The target was a putative metal-binding protein from Bradyrhizobium.

Target sequence: MHPEASKLIFEEEVGRWPPDLASTRGWIMHEVAYPVIDCEFTRPGRTPLRLKMSFDDWDDQPPSIALLSSAGALLSSLPPNLSNIYNPSAHPITGRPFVCVAGSREFHTHSSHLNEPWSQFRGKPGFGIGDIMTKLWHGWLKGAG

Starting antibody Fv, each chain numbered sequentially: VH: EVQLVESGGGLIQPGGSLRLSCAASGFTFSNDDMSWVRQAPGKGLEWVSVIGENGNTYYADSVKGRFTISRDNSKNTLYLQMSSLRAEDTAVYYCARDFLSAFDYWGQGTMVTVSS VL: DIQMTQSPFTLSASVGDRVTITCRASQSIVGYRNWYQQKPGKAPKLLIYAAFLLYSGVPSRFSGSESGTDFTLTISSLQPEDFATYYCQQGDDDSYTFGQGTKVEIK

Predicted structure:
């Protein structure tokens, strides 16, 4: 996909979000500018989780999702009590904990999920940027914390 | 085209048993969580039970211990075994596909009437 | 146990009106917040999921929002085909709760 077409799709999807979405959900938006969403999930009494997402070539490719500390350092271990969509094991390519759900590049490039290519999900209901962000947030919220 | 077709409804006396079936087509049934949702005549919607793609089952309190949800992925079929039926179980029973803890595909329903 | 209370229970409106239906949870919920339309003798249809996401094929005059324990469905300009009963719902992996319903009638 041409980078300008990818940018337009990204901006149209994010532009539909309610203006108070982040404050309503307790998200700190460190950056929202194509191709990056850098978002930190927060709630009083719960360990924050920061995710830096790269939407290069969206939506021909799903986002690549890096798990960060609040200070922006790549995590080598997960906070406790996350949903199992957050895999604490080392990803074969990155060597770090990763997001293991359809809609992340780390899921679709993992050897156990090569039979589930992004092309089977792309453009279907539940696989837009807002859907992916909501799945990640619910997975963090539902963790016993 | 996705289709969910319920069957097995009918008239039954209190204390009786009945098995509902839901035939699914047009999607990969084995990958999805499936639910039963009921609606008493003139009343609102009430969730009954869910079975996950992994086989885990959960029930509403009103049916726990009396109803059993199951699935046969080789036949693309969802089941609800109902026992110890009561008058308050009278409803249209819908089969529904779970979509992010919502229900995006619904059958047309099968009527269960529990009366003496 | 989470209870979902819709308001109003019945709403009279004219074509072209802006319609708002509110659903209130009895306590904080972490589950998804969803809206359905149902016409007599038909199965429900999903309109809005995850509070604000529009399901495929649903007209853009439908929108959703959330605030605290409340979430709303809005129809910006009511059409003749929108006279129906609307249900809110919250859902988690193992628990699902519907509101009582709101009937939208011709004024």
């Amino acid at each position: 996909m041409h980078p300008e077409a990818s940018k337009l799709i990204f901006e149209e999807e994010v532009g539909r979000w309610p203006p108070d979405l982040a404050s309503t959900r307790g998200w700190i938006m460190h950056e929202v500018a194509y191709p990056v969403i850098d978002c930190e999930f927060t709630r009083p009494g719960r360990t924050p989780l920061r995710l830096k997402m790269s939407f290069d070539d969206w939506d021909d490719q799903p986002p690549s999702i890096a798990l960060l500390s609040s200070a922006g350092a790549l995590l080598s271990s997960l906070p406790p009590n996350l949903s199992n969509i957050y895999n604490p094991s080392a990803h074969p390519i990155t060597g770090r904990p990763f997001v293991c759900v359809a809609g992340s590049r780390e899921f679709h490039t993992h050897s156990s999920h090569l039979n589930e290519p992004w092309s089977q999900f792309r453009g279907k209901p539940g696989f837009g940027i807002g859907d992916i962000m909501t799945k990640l947030w619910h997975g963090w919220l539902k963790g016993a914390g | 085209e996705v289709q969910l077709v319920e069957s097995g409804g009918g008239l039954i006396q209190p204390g009786g048993s009945l098995r509902l079936s839901c035939a699914a087509s047009g999607f990969t049934f084995s990958n999805d969580d499936m639910s039963w949702v009921r609606q008493a005549p003139g009343k609102g919607l009430e969730w009954v039970s869910v079975i996950g793609e992994n086989g885990n089952t959960y029930y509403a309190d009103s049916v726990k211990g009396r109803f059993t949800i199951s699935r046969d992925n080789s036949k693309n079929t969802l089941y609800l075994q109902m026992s110890s039926l009561r008058a308050e179980d009278t409803a249209v029973y819908y089969c529904a596909r779970d979509f992010l803890s919502a229900f995006d595909y619904w059958g047309q329903g099968t009527m269960v009437t529990v009366s003496s | 146990d989470i209870q979902m209370t819709q308001s109003p229970f019945t709403l009279s409106a004219s074509v072209g009106d802006r319609v708002t239906i509110t659903c209130r949870a009895s306590q904080s919920i972490v589950g998804y917040r969803n809206w359905y339309q149902q016409k007599p003798g038909k199965a429900p249809k999903l309109l809005i999921y995850a509070a604000f996401l529009l399901y495929s094929g649903v007209p853009s005059r439908f929108s959703g929002s959330e605030s605290g324990t409340d979430f709303t469905l809005t129809i910006s300009s009511l059409q003749p085909e929108d006279f129906a009963t609307y249900y809110c719902q919250q859902g988690d992996d193992d628990s699902y709760t519907f509101g009582q319903g709101t009937k939208v009638e011709i004024k």

All structures and binding outcomes here are predictions, with no measured affinities behind them.

Heavy G52K outperformed the starting design in silico and became the parent. Neither glycine nor lysine at this CDR-H2 position kept a lasting contact with the target, so the contacts did not explain the gain.

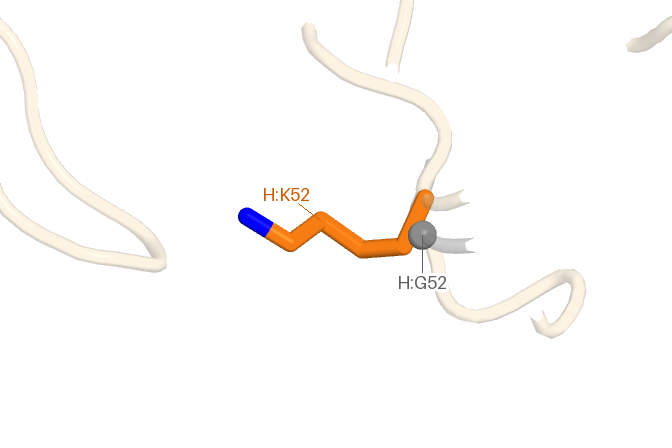
Heavy G52K, with the old side chain gray and the new one orange; target residues, blue elsewhere, are too distant to appear. In every panel, a dashed line is a polar contact in that particular model; the text follows the consensus of the predictions, so the two can differ.

Light V30T + G31L + D92W ranked far worse and was dropped. In the parent, light Val30 lay against target Leu141 and made a backbone hydrogen bond to His138, which light Gly31 only grazed. Light Asp92 formed a salt bridge with target Lys142. The variant could not be placed reliably. Added bulk and lost charge were both plausible causes, but no single change could be blamed.

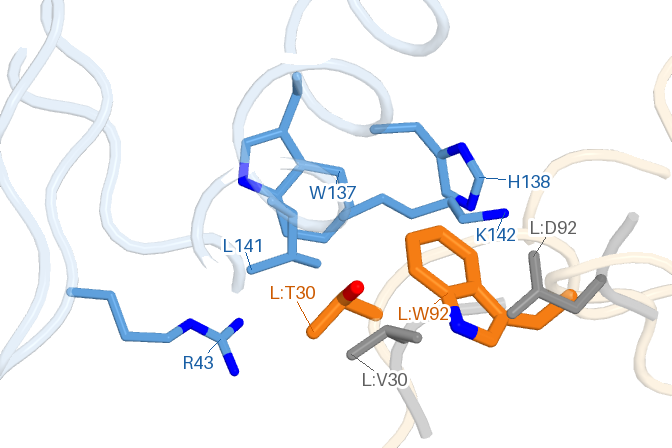
Light V30T and D92W, overlaid on the parent's pose near target His138, Leu141 and Lys142.

Heavy L100F + light G31A + light R33H ranked far better and became the parent. In CDR-H3, heavy Leu100 had touched only target Lys135, whereas phenylalanine also reached Gly126, Asp131 and Thr134. In CDR-L1, light Ala31 settled against target Trp137 and His138, while position 33 stayed out of steady contact. Light Ile29 picked up target Arg43 and Leu141, and light Val30 lost its hydrogen bond. The ring and methyl group probably filled space along the target helix, though the gain belonged to the set.

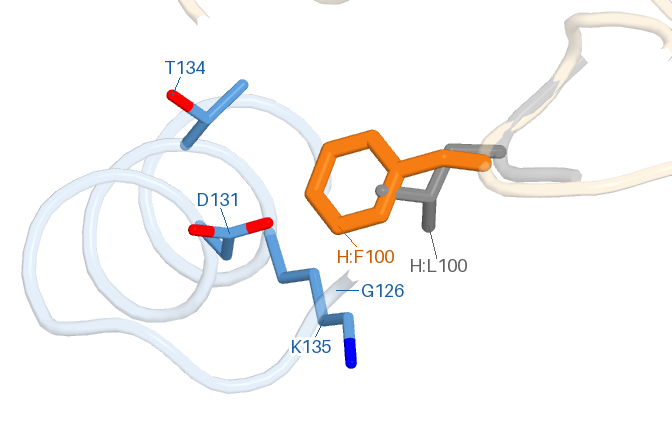
Heavy L100F with target Gly126, Asp131, Thr134 and Lys135.

Heavy N54D left the ranking about where it was and was not kept. Neither the amide nor the acid engaged the target from this CDR-H2 site.

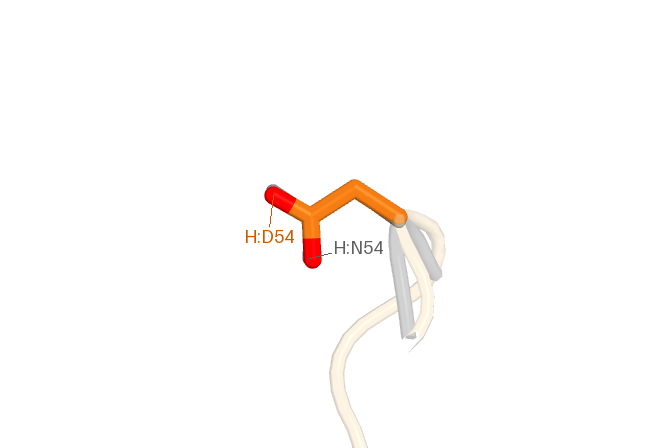
Heavy N54D, with no target residue near enough to draw.

Light A31L + L53N + D92T underperformed by a wide margin in silico. Light Ala31 had fitted against target Trp137 and His138, light Leu53 had covered target Gly130 and Asp131, and light Asp92 had made a backbone hydrogen bond to target His138. No dependable pose emerged, and the parent stayed. Leucine may have been too large for position 31, but both variants carrying it also replaced light Asp92.

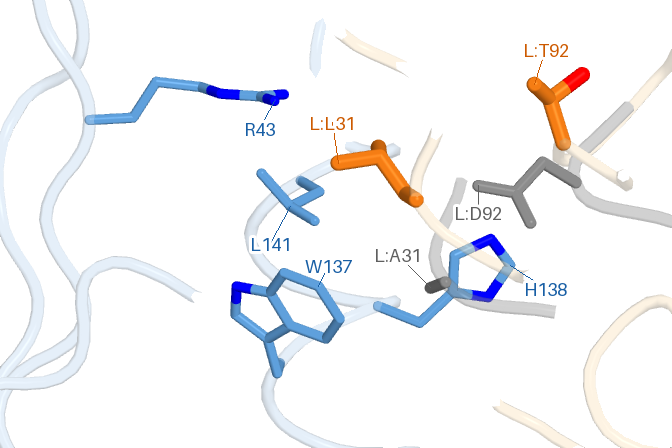
Light A31L and D92T near target Trp137, His138 and Leu141.

Heavy F100R + light Y49K + light F52A also ranked far worse and was discarded. Besides heavy Phe100, it removed light Tyr49, which had hydrogen-bonded to target Asp131 and the Gly126 backbone, and light Phe52, which had nestled among target Trp17, Pro18, Leu21 and Arg25. The resulting complex was too uncertain to read. Positive charges introduced near target Asp131 apparently could not make up for the lost rings.

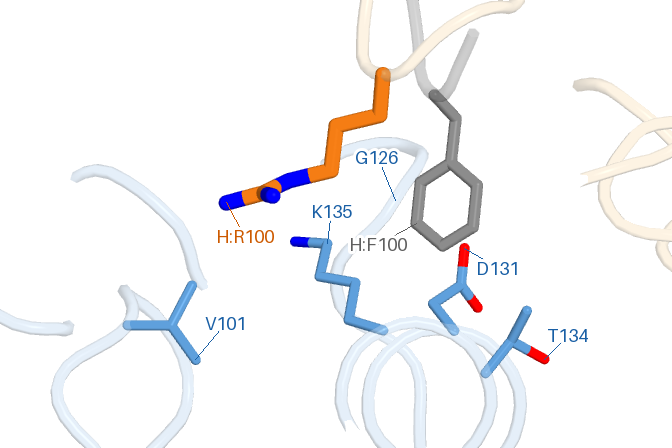
Heavy F100R, overlaid on the parent's pose near target Asp131, Thr134 and Lys135.

Light I29D ranked about level with the parent, which was retained. Isoleucine had rested against target Arg43 and Leu141, while aspartate formed a salt bridge with Arg43. Light Asp93 also paired with target Lys142, but light Ala31 came away from target Trp137 and His138, and heavy Phe100 from target Thr134. New charge pairing seemed to offset the lost packing.

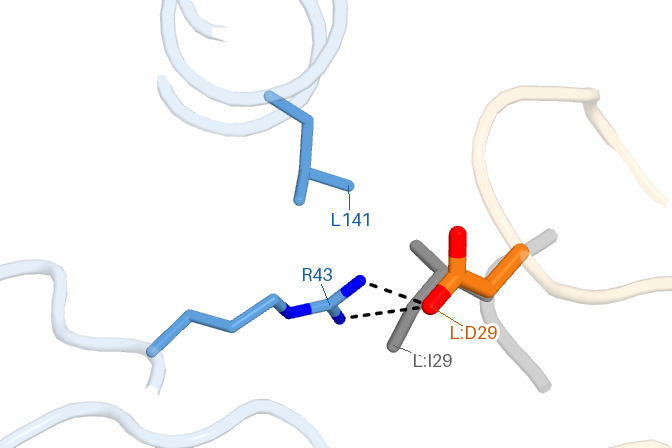
Light I29D with target Arg43 and Leu141.

With light F52L, the design ranked far worse, so phenylalanine stayed. Its ring in CDR-L2 had spanned target Trp17, Pro18, Leu21 and Arg25, but leucine reached only Leu21 and Thr24. The pose shifted, separating heavy Phe100 from target Gly126, light Ile29 from target Leu141 and light Ala31 from target Trp137. This lone change suggested that being hydrophobic was not enough here, and that a broad, flat ring helped seat the whole antibody.

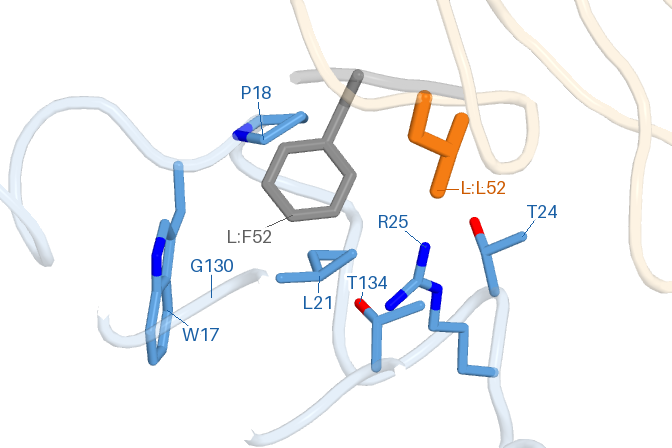
Light F52L among target Trp17, Pro18, Leu21, Thr24 and Arg25.

Light Y49H underperformed in silico and was set aside. Histidine at this framework position preserved the hydrogen bond to target Asp131, but lost tyrosine's packing against that residue and its bond to the Gly126 backbone. Heavy Phe100 also traded target Asp131 and Thr134 for Phe127. The shorter side chain probably could not bridge the target's loop and helix.

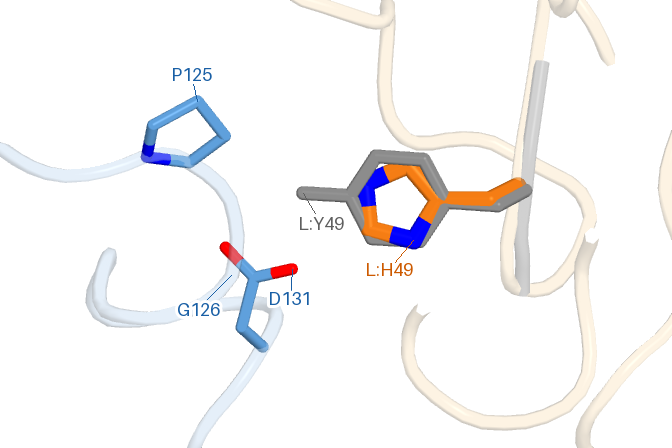
Light Y49H with target Pro125, Gly126 and Asp131.

Light L53T ranked far worse and was rejected. Leucine had lain over target Gly130 and Asp131, whereas threonine only brushed Asp131. Light Val30 and Asp93 gained contacts around target Lys142, but light Ile29 left target Arg43 and Leu141, and light Ala31 left target Trp137. A glycine exposes the backbone of a helix, and threonine was probably too short to cover it.

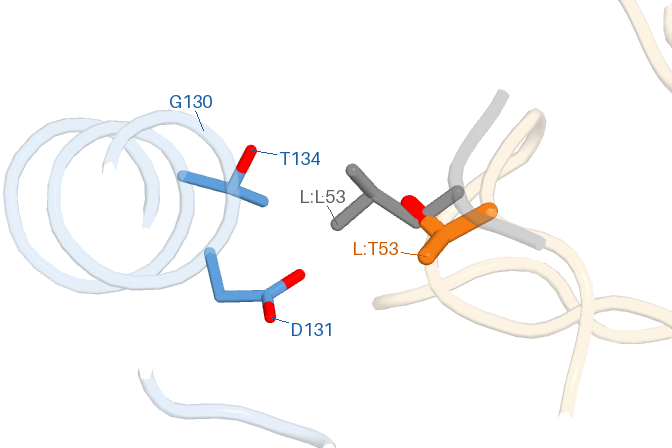
Light L53T with target Gly130, Asp131 and Thr134.

Heavy N31D + light A31G + light F52Y made little difference to the ranking and was not adopted. Light Tyr52 met the same target residues as phenylalanine, consistent with a preference for a ring. Light Gly31 only skimmed target His138, and heavy position 31 had no lasting contact either way. Light Ile29 and Ala50 lost packing, perhaps balanced by a new salt bridge between light Asp93 and target Lys142.

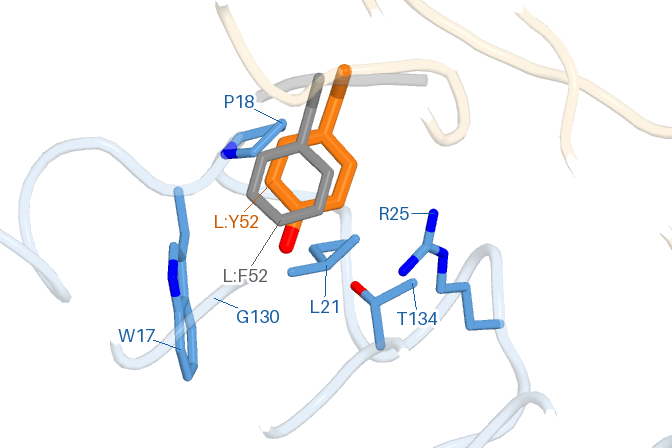
Light F52Y among target Trp17, Pro18, Leu21 and Arg25.

Heavy A102G ranked better and became the parent. Neither residue steadily touched the target. Glycine may have let CDR-H3 settle more comfortably, but the contacts offered no explanation.

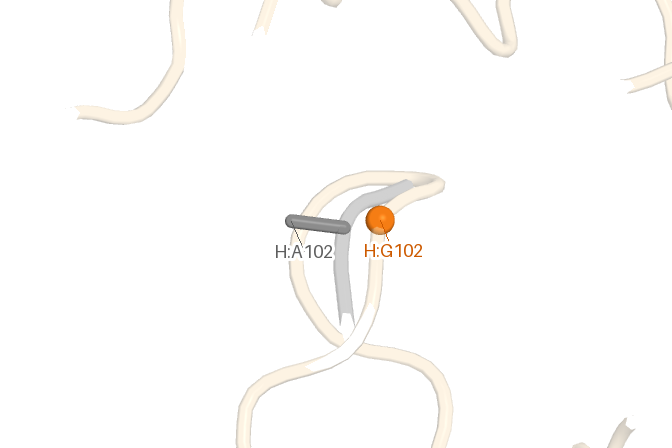
Heavy A102G, with no target residue within drawing distance.

Light A50D + L53H + D92L underperformed this parent in silico and was dropped. Light Asp50 kept alanine's backbone hydrogen bond to target Arg25, adding a salt bridge to it and hydrogen bonds to Thr134 and His138. Light His53 bonded to target Thr134 and the Gly130 backbone but lost leucine's contact with Asp131. Light Leu92 gave up aspartate's links to target His138 and Lys142. Those losses, or the cost of stripping water from newly buried polar groups, may have outweighed the added bonds.

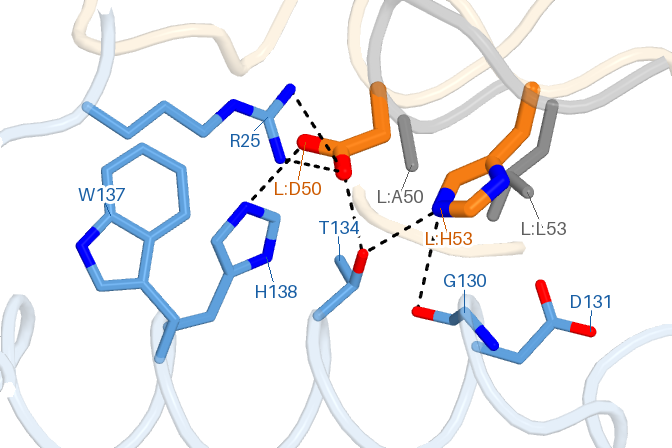
Light A50D and L53H with target Arg25, Gly130, Thr134 and His138.

Light I29L roughly tied with the parent, so isoleucine stayed. Both isomers lay against target Arg43, Trp137 and Leu141. The backbone hydrogen bond to target Lys142 disappeared at no evident cost.

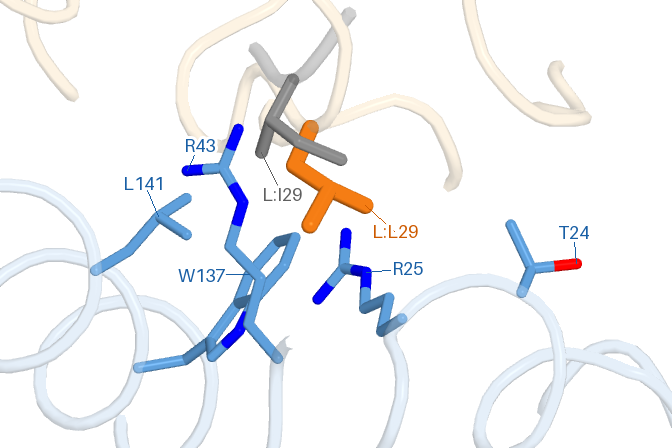
Light I29L near target Arg43, Trp137 and Leu141.

Heavy F99L + heavy F100N + light A31G ranked far worse and was not carried forward. Heavy Phe99 had covered target Pro125 and Gly126, but leucine held only Pro125. Heavy Asn100 lost target Asp131 and scarcely reached Gly126 and Lys135. Light Gly31 exchanged alanine's packing for a backbone hydrogen bond to target His138. Since light A31G had appeared in a neutral variant, the missing CDR-H3 rings were the likelier cause, although that was not tested separately.

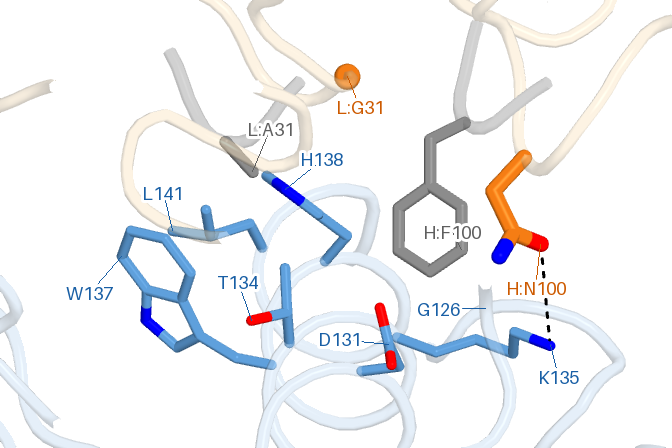
Heavy F100N and light A31G with target Gly126, Lys135, Trp137 and His138.

Heavy F100W + light Y32P + light D93N ranked worse, leaving the parent in place. Heavy Trp100 kept target Asp131 and Lys135 and swapped Gly126 for Thr134. Light Pro32 retained tyrosine's contact with target His138 but not Thr134, and light Asn93 lost a marginal contact with target Lys142. Light Val30 gained packing as light Ile29 and Ala31 lost some. Proline may have reshaped CDR-L1, so tryptophan could not be judged on its own.

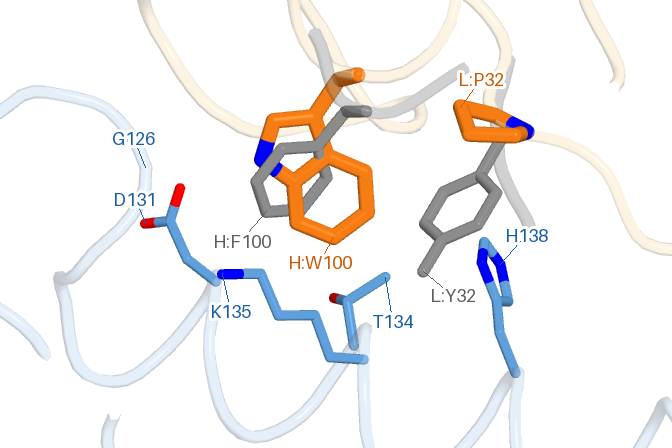
Heavy F100W and light Y32P with target Asp131, Thr134, Lys135 and His138.

The best design carried heavy G52K + L100F + A102G and light G31A + R33H. It ranked far better than the start, and its interface was predicted with confidence.

Final sequence: VH: EVQLVESGGGLIQPGGSLRLSCAASGFTFSNDDMSWVRQAPGKGLEWVSVIKENGNTYYADSVKGRFTISRDNSKNTLYLQMSSLRAEDTAVYYCARDFFSGFDYWGQGTMVTVSS VL: DIQMTQSPFTLSASVGDRVTITCRASQSIVAYHNWYQQKPGKAPKLLIYAAFLLYSGVPSRFSGSESGTDFTLTISSLQPEDFATYYCQQGDDDSYTFGQGTKVEIK

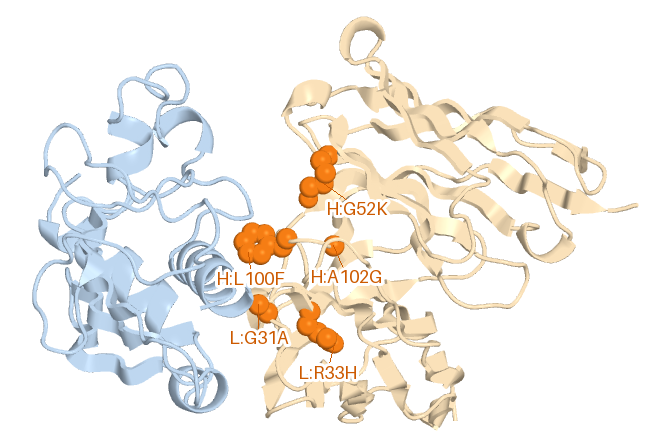
The final complex, with the target pale blue, the binder pale orange and side chains that differ from the start as orange spheres.

The predictions favored an aromatic ring at light 52 against target Trp17, Pro18, Leu21 and Arg25, leucine at light 53 over target Gly130 and Asp131, and tyrosine at light 49 bonded to target Asp131. These had the firmest support, because a smaller side chain at any one of them lowered the ranking. Combined changes also pointed to phenylalanines at heavy 99 and 100, facing target Pro125, Gly126, Asp131 and Lys135, a small residue at light 31 beside target Trp137 and His138, and aspartate at light 92 for target Lys142.

The favored design also kept light Tyr32 against target Thr134 and His138, and light Ala50 and Glu66 engaged with target Arg25. Light 29 accepted either an aliphatic or an acidic side chain, while heavy Lys52 and Gly102 helped without steady contact. The predictions argued against replacing interface rings with smaller or charged groups, shortening light Leu53 and, less certainly, crowding light 31 or giving up light Asp92.